# A minibinder for a bacterial class I SAM-dependent methyltransferase

Target, a class I SAM-dependent methyltransferase from Bacteria (possibly one domain of it): MQITSGIRAILSHSLVYDAFQSLMGASSIRQELVHTHIRPFAGMRILDIGCGTARILDHLPDVQYHGFDPSSAYIEDAKRRYPTRGQFDCALVQHATLQGLQAFDIVLAVGVLHHLDDTQALALLSLAKASLGPTGRFVSIDPVFAPDQHPLARYLVAHDRGQNVRDAAGYRALGQSVFPQLQAEVKHRRMIPYTHCIMECQK

Starting design, an 83-residue minibinder: MGILWAFGWLMVALLQRDADGVIKAVKKLKKEAKKEKDKKVFKKAKKIEKIIEKMPSSSKSPKKQLEKFIKAIKKAMKAYEAQ

Folding the sequences together gives this model.
Amino acid sequence: MQITSGIRAILSHSLVYDAFQSLMGASSIRQELVHTHIRPFAGMRILDIGCGTARILDHLPDVQYHGFDPSSAYIEDAKRRYPTRGQFDCALVQHATLQGLQAFDIVLAVGVLHHLDDTQALALLSLAKASLGPTGRFVSIDPVFAPDQHPLARYLVAHDRGQNVRDAAGYRALGQSVFPQLQAEVKHRRMIPYTHCIMECQK
Amino acid sequence: MGILWAFGWLMVALLQRDADGVIKAVKKLKKEAKKEKDKKVFKKAKKIEKIIEKMPSSSKSPKKQLEKFIKAIKKAMKAYEAQ
Repeated sequence: MQITSGIRAILSHSLVYDAFQSLMGASSIRQELVHTHIRPFAGMRILDIGCGTARILDHLPDVQYHGFDPSSAYIEDAKRRYPTRGQFDCALVQHATLQGLQAFDIVLAVGVLHHLDDTQALALLSLAKASLGPTGRFVSIDPVFAPDQHPLARYLVAHDRGQNVRDAAGYRALGQSVFPQLQAEVKHRRMIPYTHCIMECQK
Repeated sequence: MGILWAFGWLMVALLQRDADGVIKAVKKLKKEAKKEKDKKVFKKAKKIEKIIEKMPSSSKSPKKQLEKFIKAIKKAMKAYEAQ
């Protein structure tokens, strides 16, 4: 019996890429996002652009959460898992869908900007700024190319499905054209050689 | 290269759907965990090996086996991250 026959069969499964992506999310980056960048409090108003299945809610107190994602499967899963934790819409977020809502304390775009060209990214950032209260913040996390990056990290980042992976200067330039203040930090993952840019913008 | 690089090679092997690469990377993870005296990661790496060894005789669907395998890798990553 060949030891590889079972794993070979499993690796032919169509869900392997999704499984790979889920491993990319099993890191301290989510803890850093919550504790360092979101800094949540009860009643905090959160707009989550590209929310996926909204698993970030497992790490948040009782917040006022609004999640948007174009995937009907993700939104259906989020509604089923979190029936009382937030509002979920299967749509791209637009000014009209936010009409009449209170301003947000924070807007999140996790794993979103690297899928958007510059025009689309600037539109998202402008919408985020318009959605925020006077002291509100925008936070994004995306894969990044970096000059001090390990070769395996560069290989893995280069094989991300997003067509607009940038270097830190590229992400910073997008944020700076919309927000007066921001910090962009390059984070090398501790568990695997992979690199993210965390950008926090202040209105 | 240590535990970090073993995880890196495991991720590359998964991306490439390389069965031999996966087995080699898990063996490397176990070896490097032992070298670094990381008992928690070593234990998790051994569990991943056992899951792979039992796959040919498993009655579970390929989807369920993939989920179990990925869950075991996540536990190894969490054990390393906690340090």

Both the structures and the verdicts on binding here are computed, the latter from a predicted interface score, and nothing has been measured.

1. Trial 1 applies M11R on helix 1 and D20E on helix 2 to the starting design. Predicted affinity increases, and both swaps carry forward as the new baseline. M11 packs on the target's F20, L23, M24, L156 and I192. R11 keeps only F20 and I192 from that set, but its side chain adds H-bonds to the backbone of L23 and I192. That polar gain probably outweighs the lost packing. Residue 20 barely touches the target's T4 and R8 in either form, so its share is unclear.

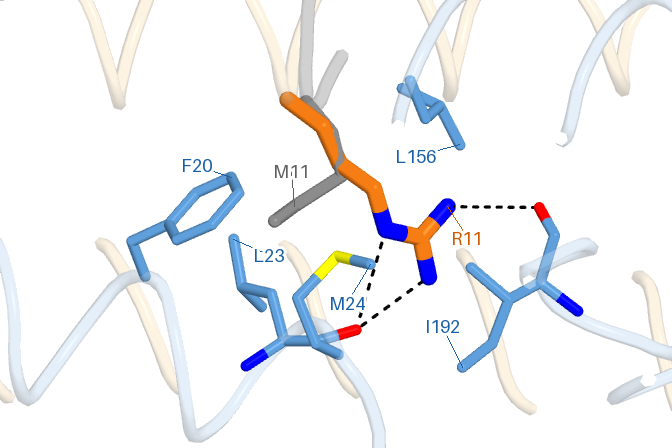
Close-up of M11R, with the old side chain gray, the new one orange and target residues F20, L23, M24, L156 and I192 blue. Throughout, dashed lines are the polar contacts of just the one model drawn; the text counts only contacts that most of the models share.

2. Trial 2 makes R11Q and E20D, the second restoring the starting residue. The pair is far less likely to bind, by the model, and the baseline stands. Q11 still packs on the target's I192 but loses F20 and both backbone H-bonds. Glutamine is shorter than arginine and uncharged, which may be why it cannot replace those contacts. D20 touches T4 and R8 as faintly as E20 does, so the contacts point toward position 11, though the trial does not separate the two.

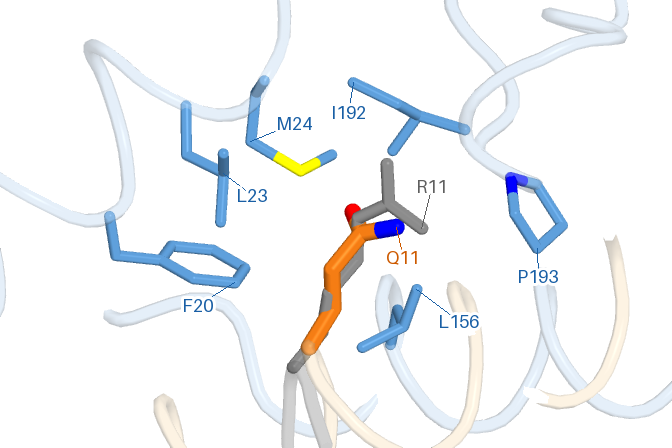
Close-up of R11Q, with target residues F20, L23, M24, L156, I192 and P193.

3. Trial 3 combines E20Y on helix 2, M55L in the loop before helix 4, and Q65M on helix 4. Computed binding goes down sharply, so none of the three is kept. L55 still packs on the target's G6 and I7 but loses I10, while M65 packs on I10 just as Q65 does. Y20 no longer reaches R8. Tyrosine has no negative charge to offer that arginine, a possible part of the loss, but the contact changes are small for so large a drop.

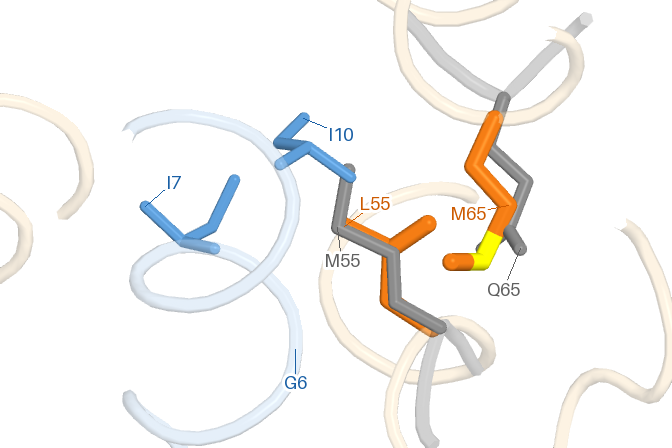
Close-up of M55L and Q65M, with target residues G6, I7 and I10.

4. Trial 4 brings W9K on helix 1, with P62S and E81A at the two ends of helix 4. The set is favored by the calculation, and all three swaps join the baseline. W9 barely touches the target's Y155, whereas K9 packs on it; a positively charged side chain beside an aromatic ring is a plausible gain. S62 now packs on I10, which P62 only grazes. A81 gives up most of E81's contact with M191, evidently an affordable loss in this combination.

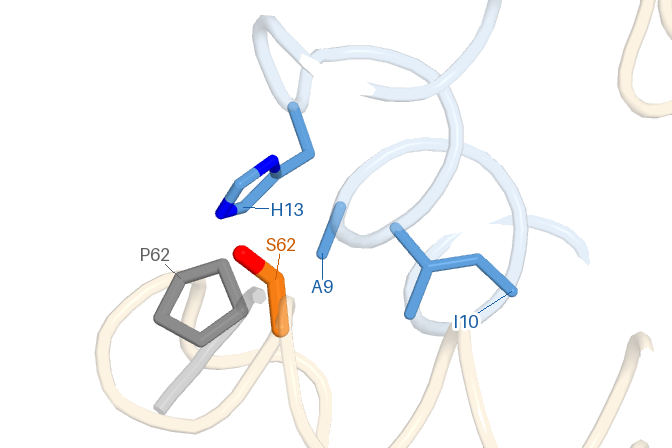
Close-up of P62S, with target residues A9, I10 and H13.

5. Trial 5 tests D38N, K40E and S61N. The score hardly moves, and the baseline is left as it was. None of these positions, before or after, holds a steady contact with the target: residue 38 lies in a loop, 40 on helix 3 and 61 in the loop leading to helix 4. Changing charge or polarity so far from the partner would be expected to matter little.

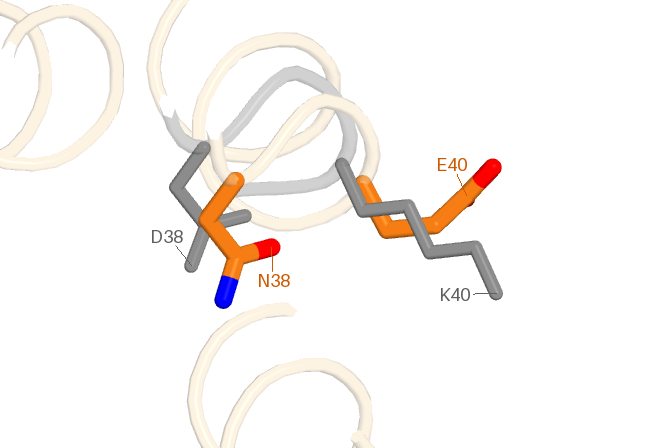
Close-up of D38N and K40E, where no target residue is close enough to be drawn.

6. Trial 6 pairs W5Y on helix 1 with E20R on helix 2 and Q65H on helix 4. It is far inferior by the score, and the baseline does not change. W5 packs on the target's P151, L152 and Y155; Y5 barely touches L152. At position 20, a salt bridge between E20 and the target's R8 gives way to two positive charges near each other. H65 does gain packing on I10. Lost aromatic surface and charge repulsion could both contribute, and the trial cannot apportion them.

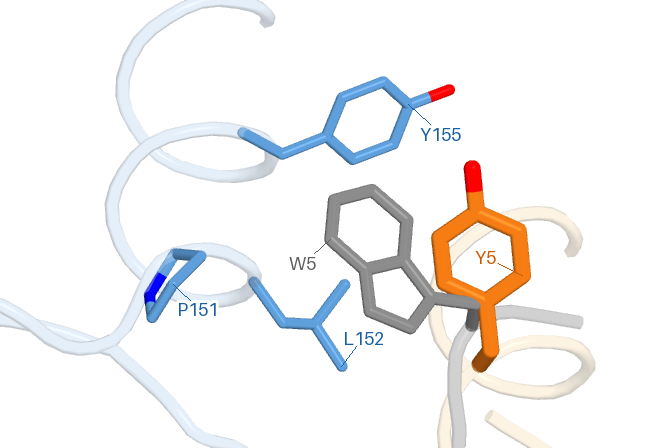
Close-up of W5Y, with target residues P151, L152 and Y155.

7. Trial 7 introduces R11Y, R17I and A19E, spanning helix 1, the loop after it and the start of helix 2. The calculation strongly disfavors the trio, which is dropped. Y11 packs on the target's L23, M24 and I192 but loses R11's H-bonds to the backbone of L23 and I192. I17 likewise loses R17's side-chain H-bonds to the backbone of L11 and H13, although its own backbone now bonds to R8. E19 keeps I7 and loses R8. The likeliest common thread is that the two arginines' polar contacts are not replaced.

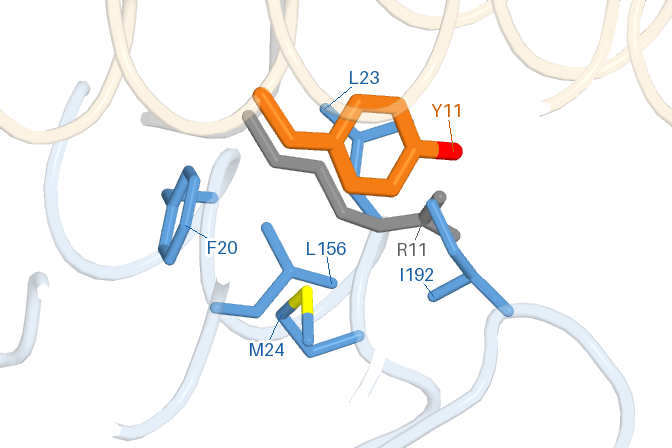
Close-up of R11Y, with target residues F20, L23, M24, L156 and I192.

8. Trial 8 swaps L14I on helix 1 and K63E and M77Q on helix 4. Predicted affinity rises, and the three swaps enter the baseline. Q77 exchanges M77's packing on the target's L23 for an H-bond to its backbone, while R11 loses its own bond there and keeps the one to I192. E63 packs on H13 and L15 as K63 does, but places a negative charge near D77. Removing a positive charge from the neighborhood of R80 may compensate. I14, like L14, makes only light contact.

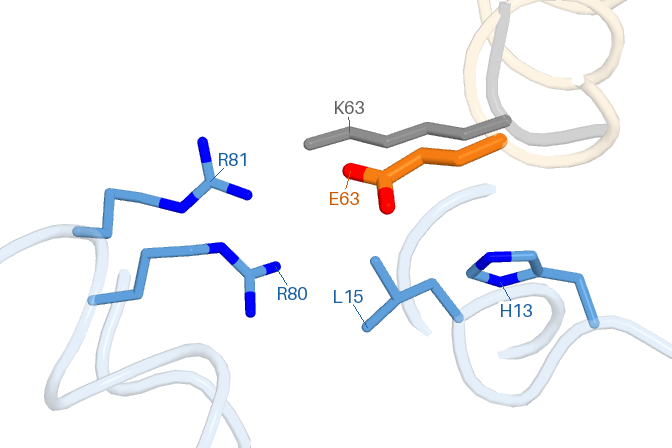
Close-up of K63E, with target residues H13, L15, R80 and R81.

9. Trial 9 tries W5Y again, now with P56I in the loop before helix 4 and F69W on helix 4. Computed binding falls steeply, and the baseline remains. The model settles on no reliable arrangement for this variant, so the new contacts cannot be read. In the baseline, W5 packs on the target's P151, L152 and Y155, F69 packs on I7 and I10, and P56 barely touches G6. Tryptophan is larger than phenylalanine and may not fit the same space, but that is only a guess.

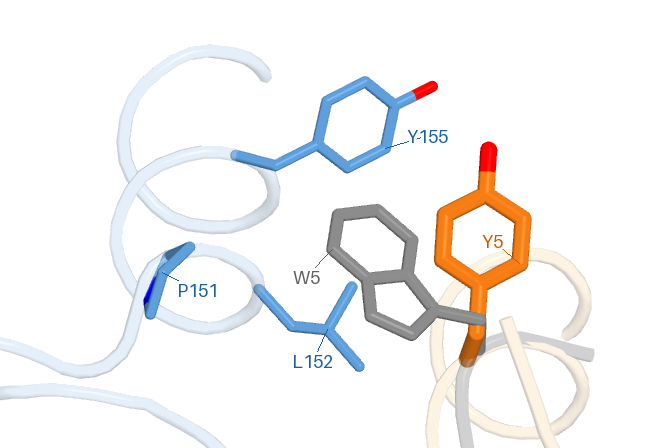
Close-up of W5Y, with target residues P151, L152 and Y155.

10. Trial 10 sets R11Q beside M55D and S62I. The model rates this variant much less likely to bind, and nothing is carried forward. Q11 only grazes the residues R11 packs on, and the H-bond to the backbone of the target's I192 is gone. D55 abandons G6, I7 and I10 and packs on Q2 instead; a charged side chain is probably a poor match for that largely nonpolar patch. I62 shifts from I10 to A9 and H13.

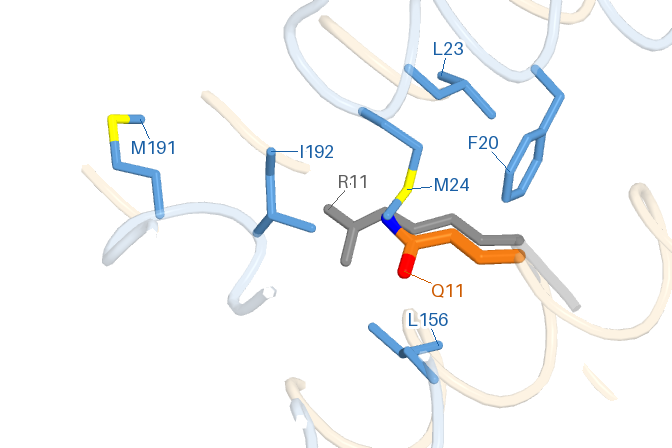
Close-up of R11Q, with target residues F20, L23, M24, L156, M191 and I192.

11. Trial 11 carries K9N, I14F and E63D. It is inferior by the score, though not drastically, and the baseline holds. Locally the new residues look busy: N9 H-bonds to the target's Y155, F14 packs on L11, V16, A19, F20 and L23, and D63 H-bonds to H13 while losing L15. Elsewhere, R11 loses F20 and R17 loses its H-bond to the backbone of H13. The bulk of phenylalanine may disturb these neighbors, so added contacts at one site need not mean better predicted binding.

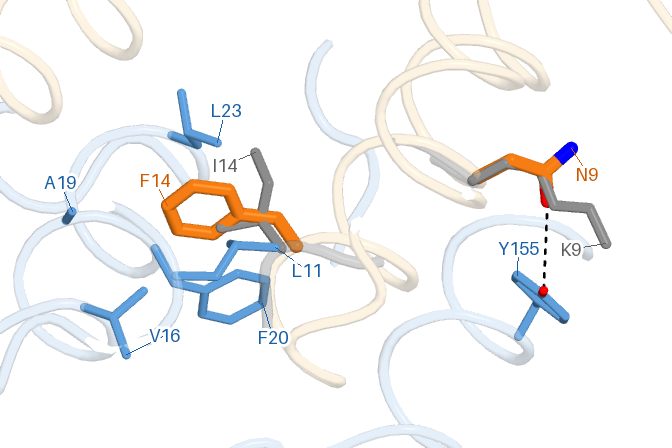
Close-up of I14F and K9N, with target residues L11, V16, A19, F20, L23 and Y155.

12. Trial 12 puts K9L and V12T on helix 1 and E20Q on helix 2. Predicted affinity decreases by a wide margin, leaving the baseline in place. K9 packs on the target's Y155, and V12 on Y155 and H159; L9 and T12 keep no steady contact at all. Q20 packs on T4, but it has no charge to set against R8. Threonine's greater polarity may suit this spot less than valine, though the three effects are not separated.

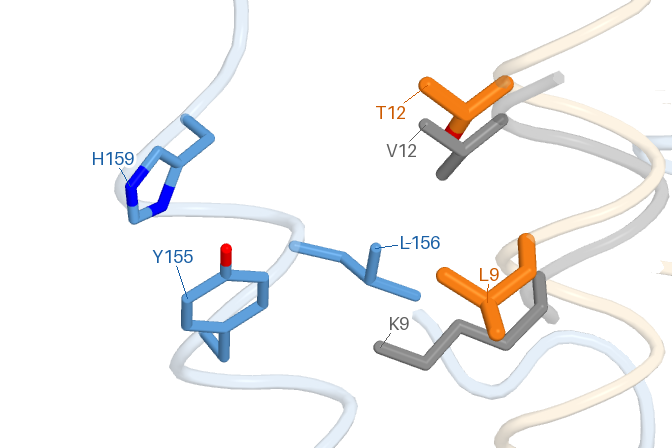
Close-up of V12T and K9L, with target residues Y155, L156 and H159.

13. Trial 13 returns to K9L, this time with I14H and E63L. The calculation disfavors the set heavily, and the baseline is retained. With no trustworthy pose, what the new side chains do is unknown. What they replace is clear: K9 against the target's Y155, I14 lightly touching L11, V16, F20 and L23, and E63 packed on H13 and L15. Histidine is more polar than isoleucine, a doubtful match for those mostly nonpolar neighbors.

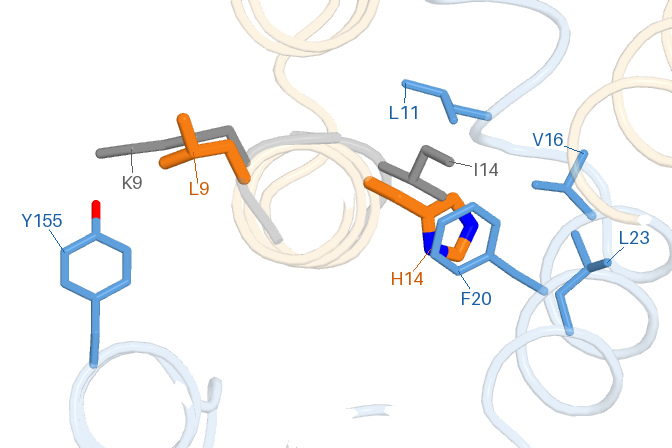
Close-up of I14H and K9L, with target residues L11, V16, F20, L23 and Y155.

14. Trial 14 makes L4Y and R11L on helix 1 and Q77P on helix 4. By the model, binding becomes far less likely, and the baseline keeps its place. No dependable complex emerges to compare. At stake are L4's packing on the target's L152 and P193, and the H-bonds that R11 and Q77 make to the backbone of I192 and L23. Neither leucine nor proline has a side chain able to form such bonds, and proline also tends to disrupt a helix.

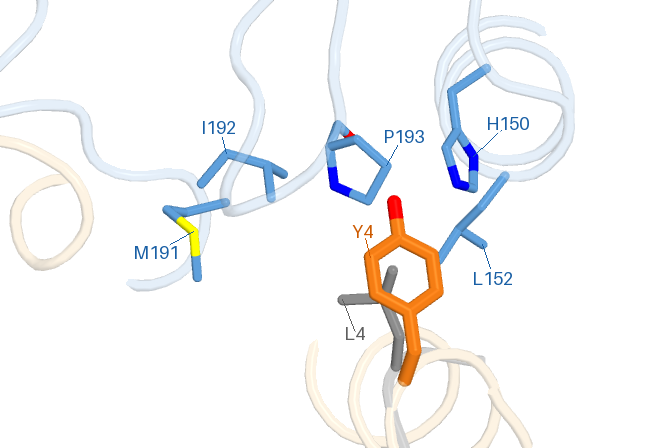
Close-up of L4Y, the variant laid onto the earlier design's pose, with target residues H150, L152, M191, I192 and P193.

15. Trial 15 applies D18L in the loop after helix 1 and A19V at the start of helix 2. The score drops a long way, and the baseline is unaltered. Again the prediction gives no firm placement. D18 barely touches the target's L11, while A19 packs on I7 and R8. Valine's extra bulk might crowd that contact, but the contacts cannot confirm it or show which swap matters more.

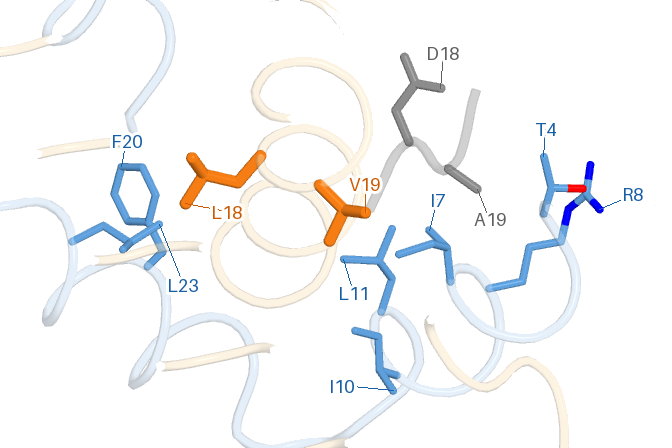
Close-up of D18L and A19V, the variant laid onto the earlier design's pose, with target residues T4, I7, R8, I10, L11, F20 and L23.

16. Trial 16 groups R11Q and M55D with E63K, which restores the starting lysine. The result is far inferior by the score, and the baseline is unchanged. Q11 packs only on the target's M24, without the H-bond to the backbone of I192, and D55 has no steady contact. K63 still packs on H13 and L15 and forms a salt bridge with D77, but sits near the like charges of R80 and R81. The losses at 11 and 55 look the more telling, an inference the grouping cannot prove.

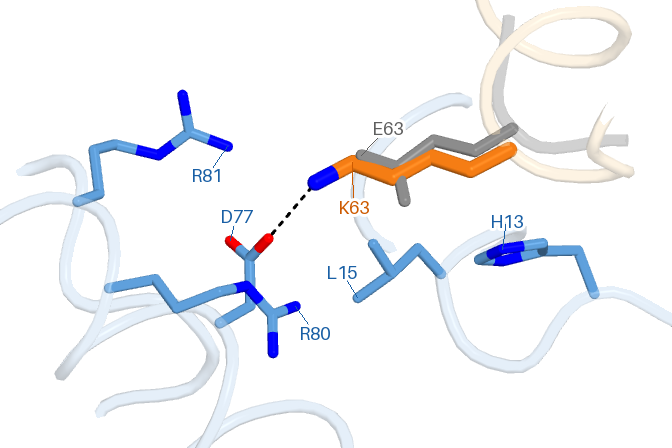
Close-up of E63K, with target residues H13, L15, D77, R80 and R81.

The best design overall is the one from trial 8, predicted to bind far better than the start. It carries M11R, D20E, W9K, P62S, E81A, L14I, K63E and M77Q.

Final design: MGILWAFGKLRVAILQRDAEGVIKAVKKLKKEAKKEKDKKVFKKAKKIEKIIEKMPSSSKSSEKQLEKFIKAIKKAQKAYAAQ

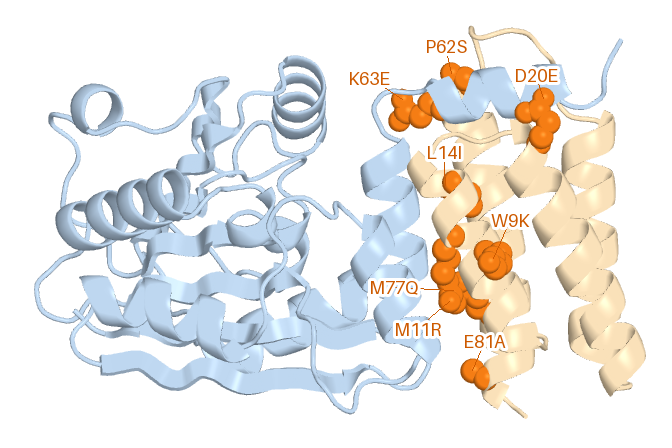
The whole final complex, target pale blue and binder pale orange, with the side chains that differ from the start as orange spheres.

What this target wants, as far as the predictions go, is a mostly nonpolar interface with a few well-placed polar side chains. On helix 1, they favor L4 and W5 against the target's L152 and its neighbors, and V12 against Y155 and H159. Tyrosine at 5 appears only in sets that score far worse. At 9, lysine beside Y155 is favored, while leucine and asparagine come only with losses. On helix 4, L66, F69, I70 and I73 supply nonpolar surface to I10, A19 and L23, and in the loop before it M55 covers G6, I7 and I10. Aspartate at 55 is best avoided, and even leucine there came in a losing set.

The polar positions call for reach and the right charge. Arginine at 11 is the most consistent lesson: every set that replaces it with glutamine, tyrosine or leucine scores far worse, though always with other swaps alongside. R17, bonded to the backbone of L11 and H13, also looks worth keeping. At 77, glutamine is favored for its H-bond to the backbone of L23. Near R8, an acidic residue at 20 is the safer choice, since tyrosine, arginine and glutamine all sit in losing sets. At 63, glutamate belongs to the best design, but the evidence on charge there is mixed.

Small or modest side chains seem to suit 19 and 14: alanine at the first, leucine or isoleucine at the second. Swaps at 38, 40 and 61, away from the target, offer little to gain. Because nearly every trial changes several residues at once, these remain preferences to test one at a time.